The target is an ABM domain-containing protein from Rhodobacterales.

Target sequence: MEDTMSELSIFATIRPKPEHRADALAAIHSVLDATRAEPGCRRFELNVDAGADDALYLVETWQDDAALETHYAQDYIREVFAAYETWLTEPVQIVRMRREG

Starting antibody Fv, with its heavy (HC) and light (LC) chains each numbered sequentially: VH: QVQLVQSGGGVVQPRRSLRLSCAASGFTFSDYDMHWVRQAPGKGLEWVAVIRAKEGNTYYADSVKGRFTVSRDNSKNTLYLQMNSLRAEDTSVYYCARMYEYFSYPPSSEYYIDTWGQGTLVTVSS VL: QPVLTQPPSASGSPGQRVTISCSGSSSDLVLYFVNWYQQLPGTAPKLLIYSNNQRPSGVPDRFSGSKSGTSASLAISGLQSEDEAVYYCAAWEISEWSGPVFGGGTKLTVL

The two are predicted to dock like this:
């Protein structure tokens, strides 16, 4: 069993420009399988707002800090973050969390 | 050989303006993000500004926002820093600096400065 | 953005190993890539370590970097008199569009 005491949960908020929402959505879809296959990835879920907000949300769980660092070092992730500067209204907001319950 | 040669420093009075220049050679200047970093006498390094190669977006440290403007002229391979409303605390050696990533489609999000100019002293005093 | 804290000084004798720390104040460094720069007296900074632990071409392998949790470290083994310099850590986050934050610098003296 994996050590959940070092486990890291991530909630990311992605706010695309209206004309680029489809671009951001497609890019995240394109990395889902590769991300989920990373050895330290325990959860990687793309969500959209249930209401009318155009925001995109990622709900993630990583084995530990090193797993998340390895994820950010992947070329396919770096390419997405580079494109975000063109597509988003603001930088991705990333909240680091530890599971409490 | 990658080179960044700086000019334009000097002594100026408070609330005056000064423009720094940084001439680039040995690489395709238009492909690279360019930064300004400063160092007050006897103090550490402080990031000041960046101008992106892609789309020309600019970003500034809070300490200079609204007073400094970074710009580039790709036809002259030259980076500029326009410094307005200068204050005593702006006294520093100013370095121009090249970002590692040079692709218009960069595969890397690792951002580090790989080349620095020689530095230009700006002294703001009455 | 994090505040990066470094000891203001460090020292060691030739041939020994020294480490220089870089700590994030209220922010976790896990979302940041850490770089190290060497500034010899009277010169511009020079890149020493990038992406936490990578050495650019021409940097000896006696320089190494590491990062864990809220802190990063530069280690210099086989210390030499020419290593006397100021060392700066810098942190850069993948999602940010601005530039790095620098630590205050550590003056290394070789005794």
């Amino acid at each position: 069993m994996e050590d959940t005491m070092s486990e890291l949960s991530i909630f990311a908020t992605i706010r695309p420009k209206p004309e680029h929402r489809a671009d951001a959505l497609a890019a995240i879809h394109s990395v889902l399988d590769a991300t989920r296959a990373e050895p330290g990835c325990r959860r990687f879920e793309l969500n959209v707002d249930a209401g009318a907000d155009d925001a995109l949300y990622l709900v993630e769980t990583w084995q530990d800090d090193a797993a998340l660092e390895t994820h950010y070092a992947q070329d396919y992730i770096r390419e997405v973050f580079a494109a975000y500067e063109t597509w988003l209204t603001e930088p991705v907001q990333i909240v680091r969390m530890r599971r409490e319950g | 050989q990658v080179q960044l040669v700086q000019s334009g420093g000097g002594v100026v009075q408070p609330r005056r303006s000064l423009r720094l220049s940084c001439a680039a050679s040995g690489f395709t200047f238009s492909d690279y993000d360019m930064h300004w970093v400063r160092q007050a006498p006897g103090k550490g390094l402080e990031w000041v500004a960046v101008i992106r190669a892609k789309e020309g977006n600019t970003y500034y440290a809070d300490s200079v926002k609204g007073r400094f403007t970074v710009s580039r002229d790709n036809s002259k391979n030259t980076l500029y820093l326009q410094m307005n409303s200068l204050r005593a605390e702006d006294t520093s050696v100013y370095y121009c600096a090249r970002m590692y990533e040079y692709f218009s489609y960069p595969p890397s999000s690792e951002y580090y400065i790989d080349t620095w100019g020689q530095g230009t002293l700006v002294t703001v005093s009455s | 953005q994090p505040v990066l804290t470094q000891p203001p000084s460090a020292s060691g004798s030739p041939g020994q190993r020294v480490t220089i720390s870089c700590s994030g104040s209220s922010s976790d460094l896990v979302l940041y890539f850490v770089n190290w720069y060497q500034q010899l007296p009277g010169t511009a900074p020079k890149l020493l370590i990038y992406s936490n632990n990578q050495r650019p071409s021409g940097v000896p392998d006696r320089f190494s970097g590491s990062k864990s949790g809220t802190s990063a470290s530069l280690a210099i083994s086989g210390l030499q008199s020419e290593d006397e310099a100021v060392y700066y850590c810098a942190a850069w986050e993948i999602s940010e569009w601005s530039g790095p934050v620098f630590g205050g610098g550590t003056k290394l003296t070789v005794l």

All structures and effects on binding described here are computed predictions, not laboratory measurements.

Round 1 applies HC S104G/E110A and LC I94V to the starting design, our first template. HC S104 has no regular partner, HC E110 forms a salt bridge with target R78, and LC I94 rests against target Y72 and F81. Predicted binding is essentially unchanged, so the template stays. The valine keeps both aromatic contacts, the glycine backbone hydrogen-bonds to target D75, and the alanine only grazes target R78. HC E101 and F103 now engage that arginine, which may make up for the lost bridge.

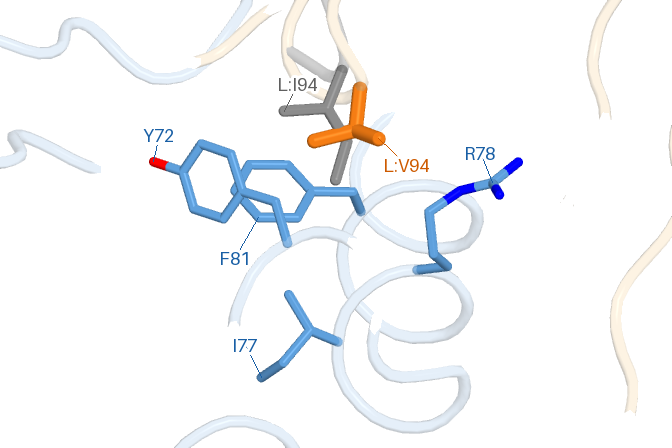
LC I94V is shown with the old side chain in gray, the new one in orange, and target Y72, I77, R78 and F81 in blue. In every panel, a dashed line is a polar contact in that particular model; a bond that most other predictions lack is treated as absent in the text.

Round 2 tries HC D33S, at a CDR-H1 position with no lasting target contact. The swap is predicted to be harmless, without any clear gain, and is not kept. The serine finds no partner either, which probably explains the indifference, although LC W97 picks up target Y84.

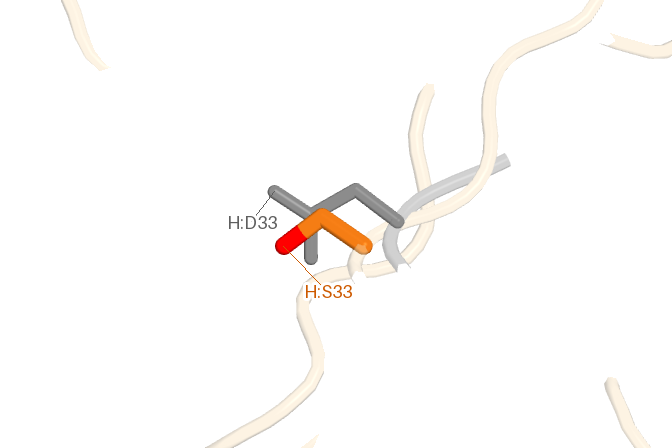
HC D33S is shown, with no target residue near enough to draw.

Round 3 combines HC N57D with LC L31F/S51I. LC L31 sits against target Y72 and I94, while HC N57 and LC S51 only brush target E85 and R78, respectively. The variant is expected to be a much weaker binder. It cannot be placed reliably on the target, so there are no new contacts to read. The phenylalanine may crowd the leucine's site, or the aspartate may repel target E85, but the effects cannot be separated.

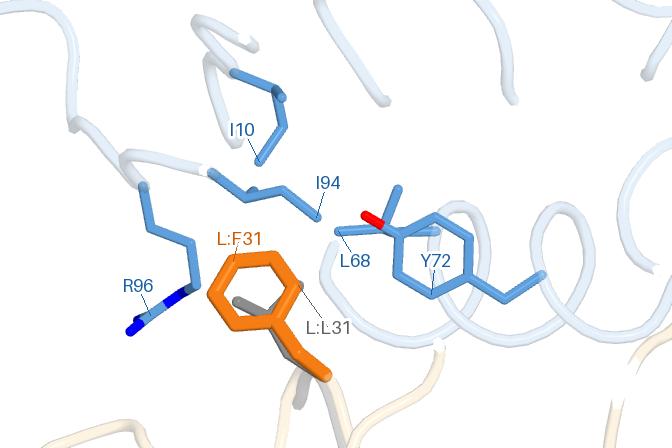
LC L31F is overlaid on the template's pose among target I10, L68, Y72, I94 and R96.

Round 4 makes LC D28L/S51I/N52G. LC D28, in CDR-L1, pairs with target R96, and LC S51 and N52, in CDR-L2, skim target R78 and E69. Predicted binding is greatly reduced, and the binding mode becomes uncertain. Leucine cannot form the aspartate's salt bridge, which is one plausible cause, though LC S51I is shared with the previous round and may also contribute.

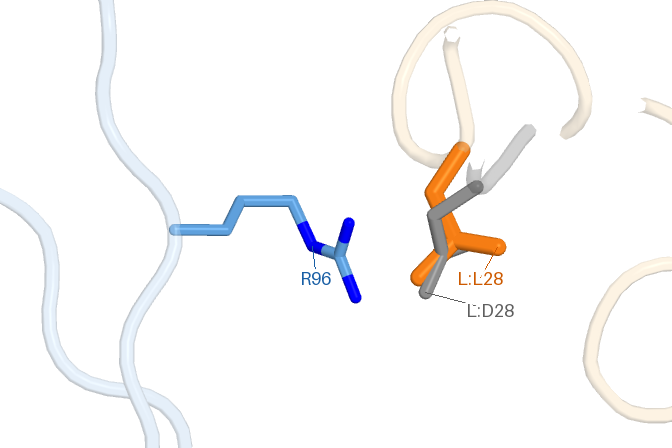
LC D28L is superimposed on the template's pose beside target R96.

Round 5 brings in HC E110P and LC L31Y/I94Y. The glutamate bridges to target R78, while the two aliphatic residues flank target Y72, reaching target I94 and F81 as well. Together the swaps are predicted to impair binding. No dependable complex emerges. Two tyrosines may be too bulky around target Y72, and the proline both removes a charge and constrains CDR-H3.

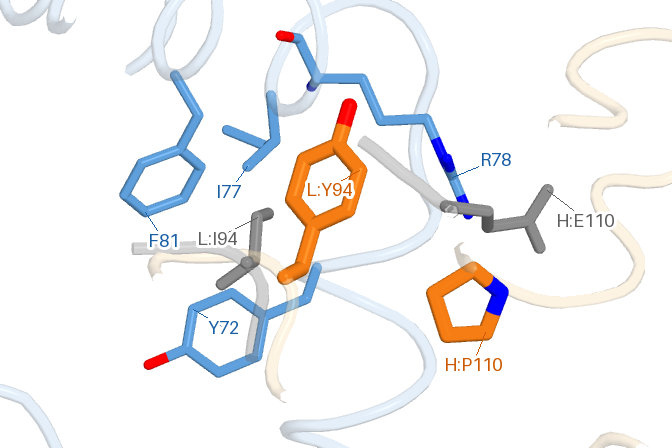
LC I94Y and HC E110P appear with target Y72, I77, R78 and F81.

Round 6 tests LC L31N alone, replacing the CDR-L1 leucine that lies on target Y72 and I94. This design is predicted to bind far more weakly and has no well-defined orientation. Asparagine is close to leucine in size but polar, so the likely lesson is that this patch needs a hydrophobic partner. Burying an amide costs hydrogen bonds to water that a nonpolar surface cannot repay.

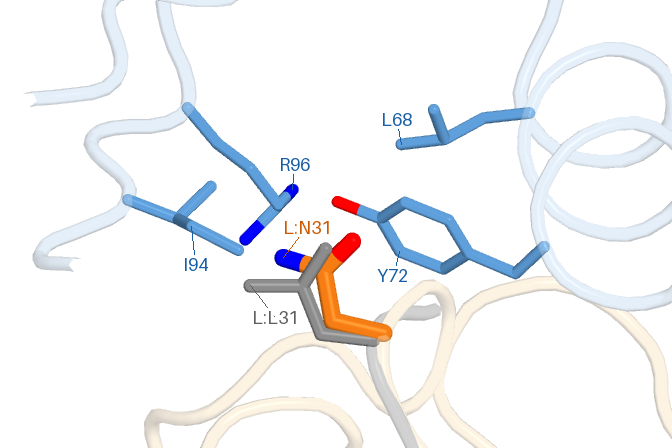
LC L31N is laid onto the template's pose near target L68, Y72, I94 and R96.

Round 7 joins HC Y59L to LC I94W/E96D. HC Y59 leans on target E85 and hydrogen-bonds to it, LC I94 meets target Y72 and F81, and LC E96 has no consistent contact. The combination is predicted to be very harmful. Its geometry is too uncertain to interpret, but the tryptophan may overfill the isoleucine's space, and leucine lacks the tyrosine's hydrogen-bonding hydroxyl.

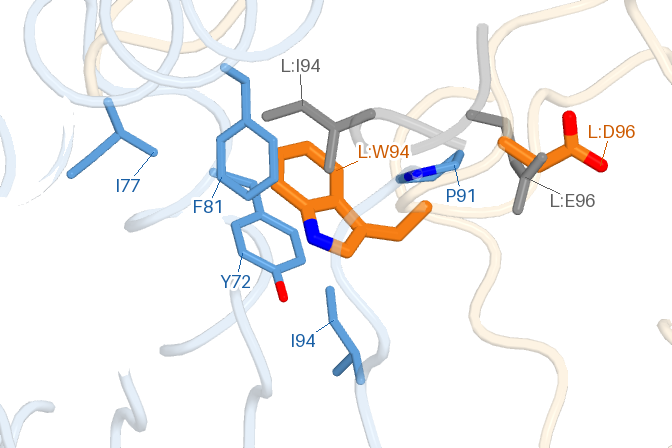
LC I94W/E96D is overlaid on the template's pose with target Y72, I77, F81, P91 and I94.

Round 8 makes HC N57R/F103L and LC I94V. HC N57 just reaches target E85, HC F103 has no stable contact, and LC I94 lies against target Y72 and F81. Predicted binding is improved, and this becomes the template.

HC R57 hydrogen-bonds to the backbone of target E85 and L88, despite lying near the positive target K17. HC L103 remains unengaged, and LC V94 keeps target Y72 but not F81. HC K54 now meets target E85 and the backbone of target A82, while HC E55 loses target T86, HC Y59 loses target E85, and HC D33 comes near that acid. The arginine's long reach to backbone carbonyls is an attractive explanation, but no variant isolates it.

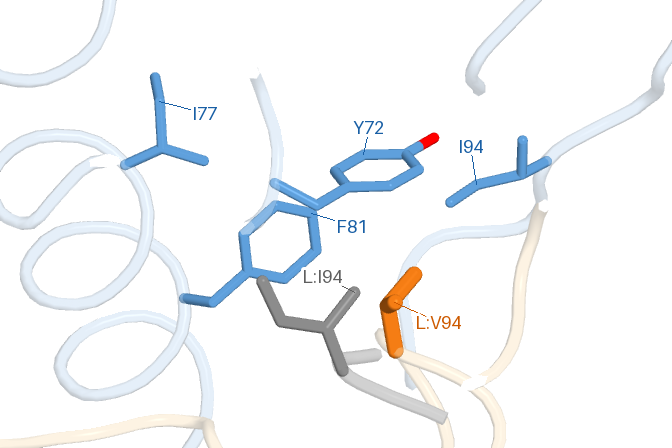
LC I94V is shown among target Y72, I77, F81 and I94.

Round 9 tries HC Y102P, at a CDR-H3 residue with no persistent hold on the target. Predicted binding is reduced, and the template is retained. The proline makes no steady contact either, but the antibody shifts: HC K54 lets go of target A82 and E85, while HC R57 and Y59 settle against that glutamate. The cost is probably indirect, through the shape of the loop.

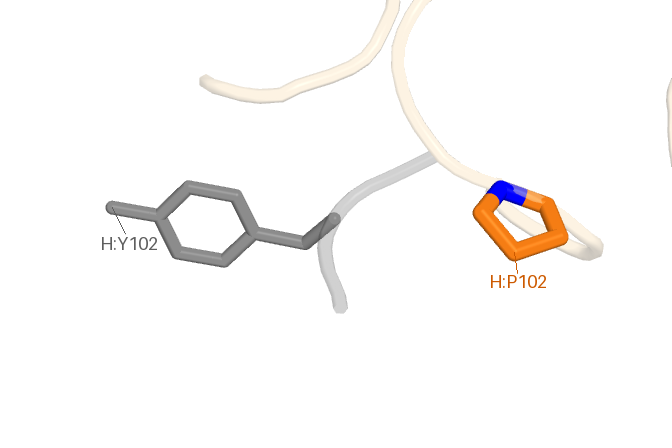
HC Y102P is shown with the old binder laid onto the new pose and no target residue in drawing range.

Round 10 combines HC R52S/S108R with LC L31F. HC R52 forms a salt bridge with target E85, HC S108 lightly touches target R78 and A82, and LC L31 covers target Y72 and I94. The result is expected to be a far weaker binder, and its placement is unresolved. Any of the three could be responsible: serine gives up the bridge, the new arginine may repel target R78, and phenylalanine may again fit poorly.

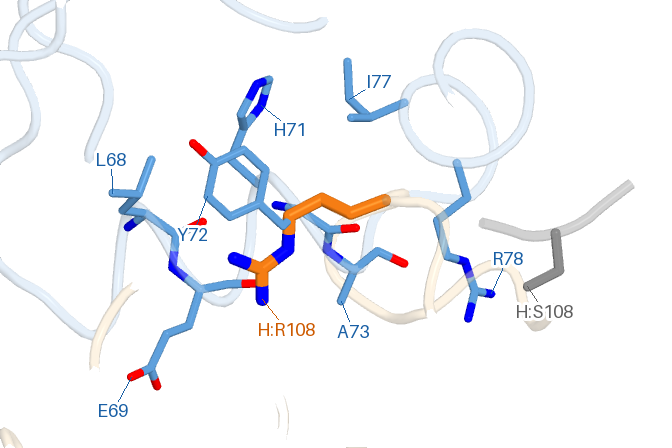
HC S108R is superimposed on the template's pose near target residues including Y72, A73, I77 and R78.

Round 11 alters CDR-H3 with HC M99Q/Y102P/E110A. Of the old residues, only the glutamate has a regular partner, through its salt bridge to target R78. The variant is predicted to bind more tightly, and all three swaps pass into the template. HC Q99 and P102 make no lasting contact, HC A110 grazes target R78, and LC D28 loses both its closeness to the like-charged target D65 and its packing against target R96. These contacts do not readily explain the gain. Since the proline alone is predicted to be harmful, its companions apparently offset it or change its effect on the loop.

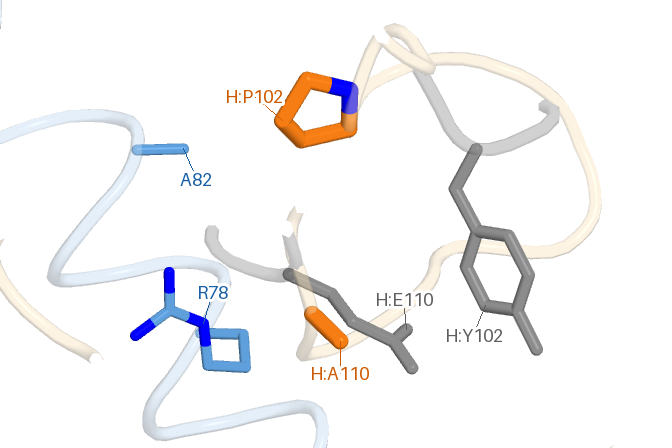
HC Y102P/E110A appears with target R78 and A82.

Round 12 makes HC R57T/Y111F and LC S95D. HC R57 bonds to the backbone of target E85 and L88, HC Y111 skims target R78, and LC S95 sits against target V92 and bonds to its backbone. These swaps are predicted to impair binding severely, leaving no trustworthy model of the complex. Threonine is probably too short to replace the arginine's bonds, and a charged aspartate cannot donate a hydrogen bond as serine does.

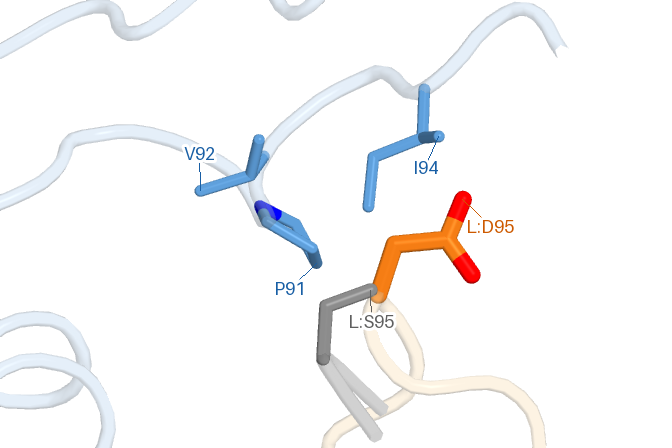
LC S95D is shown beside target P91, V92 and I94.

Round 13 tests LC L29R, where the leucine makes only glancing contact with target E69. Predicted binding is sharply reduced, and the antibody has no clear position on the target. So slight a contact does not account for this. The leucine may instead anchor CDR-L1, holding LC D28, V30 and L31 where they can meet the target.

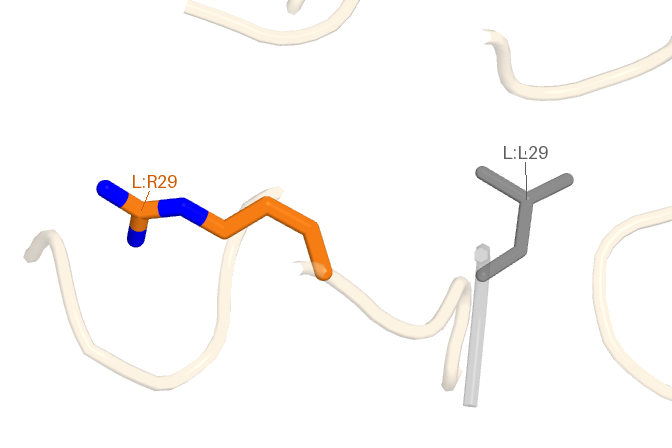
LC L29R is laid onto the template's pose, with no target residue close enough to appear.

Round 14 tries HC R52G, removing the CDR-H2 side chain that pairs with target E85. The swap is predicted to be very harmful. Glycine makes no stable contact, and HC K54 also loses its packing against target E85, although LC S51 gains a hydrogen bond to target R78. This single swap suggests that the salt bridge is an anchor, though glycine may also loosen the loop.

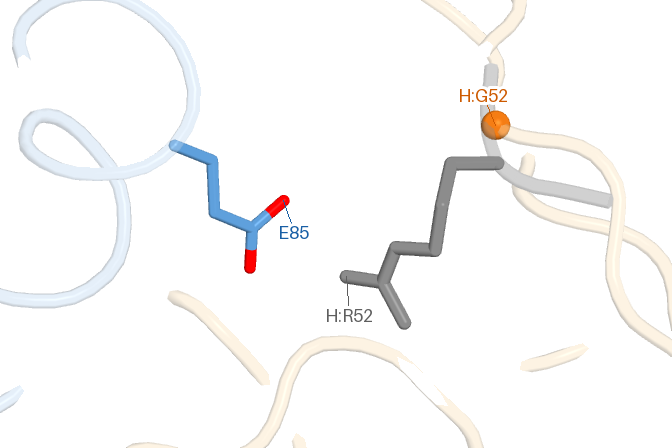
HC R52G is shown next to target E85.

Round 15 makes HC I113F, near the end of CDR-H3, where the isoleucine has no regular target contact. It is predicted to improve binding and joins the template. The phenylalanine also stays off the target, but HC P106 now rests on target E79, and HC S109 hydrogen-bonds to the backbone of target R78. The larger side chain plausibly braces the base of the loop and presents its tip better to the target helix.

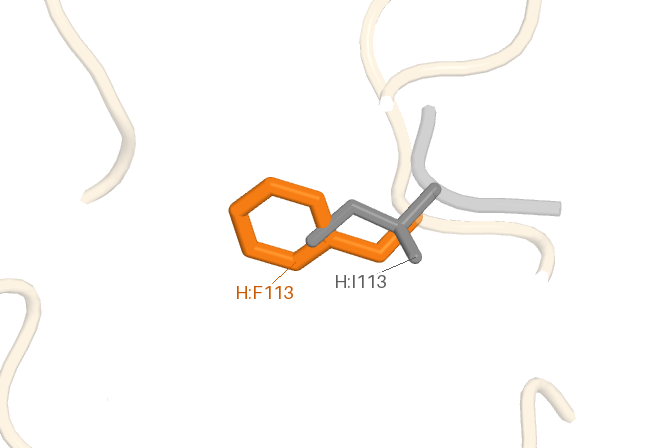
HC I113F is shown without target residues, none being near enough to draw.

Round 16 combines HC P106G with LC F33Y/V94I. The proline lies against target E79, and both LC residues contact target Y72. This variant is predicted to bind much more weakly and is set aside. LC I94 keeps target Y72, but LC Y33 only brushes target Y72, A73 and R78, and the glycine trades packing for a backbone hydrogen bond to target R78. HC K54 loses its contacts as HC R57 and Y59 gain some with target E85. Isoleucine is already accommodated in the starting design, so a floppier CDR-H3 or the added hydroxyl seems the likelier cause.

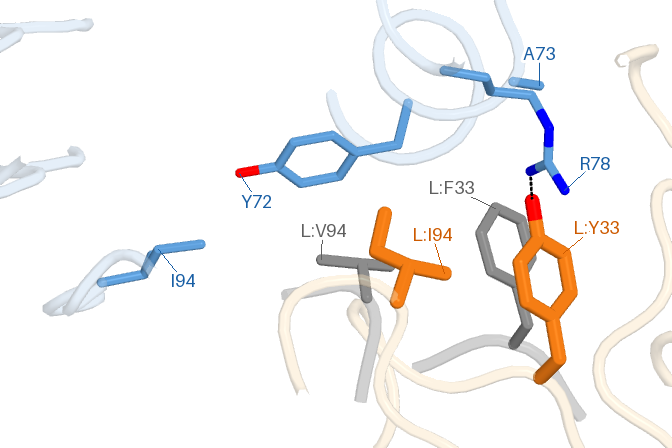
LC F33Y/V94I appears with target Y72, A73, R78 and I94.

Round 17 joins HC R52G/S108M to LC W97Y. HC R52 bridges to target E85, HC S108 grazes target R78, E79 and A82, and LC W97 spreads across target E85 and the loop from L88 to P91. A much weaker binder is expected, and the complex cannot be modelled with confidence. HC R52G alone has a large predicted cost, so the other swaps cannot be judged, although tyrosine would probably cover less of that loop.

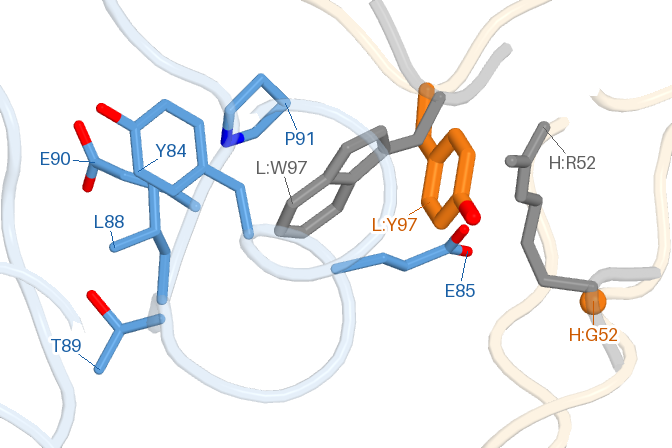
LC W97Y and HC R52G are overlaid on the template's pose with target Y84, E85, L88, T89, E90 and P91.

The best design is the template from round 15, which carries HC N57R/M99Q/Y102P/F103L/E110A/I113F and LC I94V. It is predicted to bind far more tightly than the start, with a confidently modelled interface.

Final sequence: VH: QVQLVQSGGGVVQPRRSLRLSCAASGFTFSDYDMHWVRQAPGKGLEWVAVIRAKEGRTYYADSVKGRFTVSRDNSKNTLYLQMNSLRAEDTSVYYCARQYEPLSYPPSSAYYFDTWGQGTLVTVSS VL: QPVLTQPPSASGSPGQRVTISCSGSSSDLVLYFVNWYQQLPGTAPKLLIYSNNQRPSGVPDRFSGSKSGTSASLAISGLQSEDEAVYYCAAWEVSEWSGPVFGGGTKLTVL

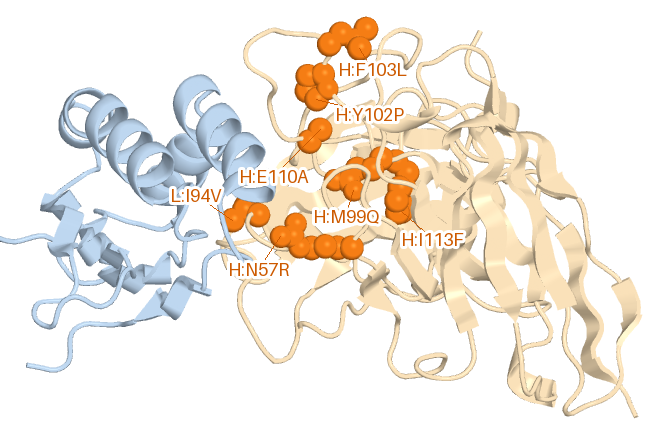
The whole final complex is shown with the target in pale blue, the binder in pale orange, and side chains that differ from the start as orange spheres.

The predictions favor a binder that covers target Y72 and I94 with closely fitting hydrophobic side chains, here LC L31, F33 and V94. A polar asparagine at LC 31 is strongly disfavored. Valine and isoleucine both fit at LC 94, whereas every variant with an aromatic at LC 31 or 94 fares worse, though always alongside other swaps. Beside this patch, the best design keeps the broad ring of LC W97 on target L88 to P91, a small hydrogen-bond donor at LC 95 for the backbone of target V92, and complementary charges at LC D28 and K67 for target R96 and E69.

Around target E85, the predictions favor long, positive side chains from CDR-H2. HC R52 has the firmest support, while HC K54 and R57 add hydrogen bonds to the target backbone. The salt bridge from HC E110 to target R78 appears dispensable, and the best design meets that helix through HC P106 and S109. Residues with little or no target contact matter too: the predictions favor phenylalanine at HC 113, and argue against arginine at LC 29 or proline at HC 102 without its accompanying swaps, probably because these positions shape the loops that meet the target.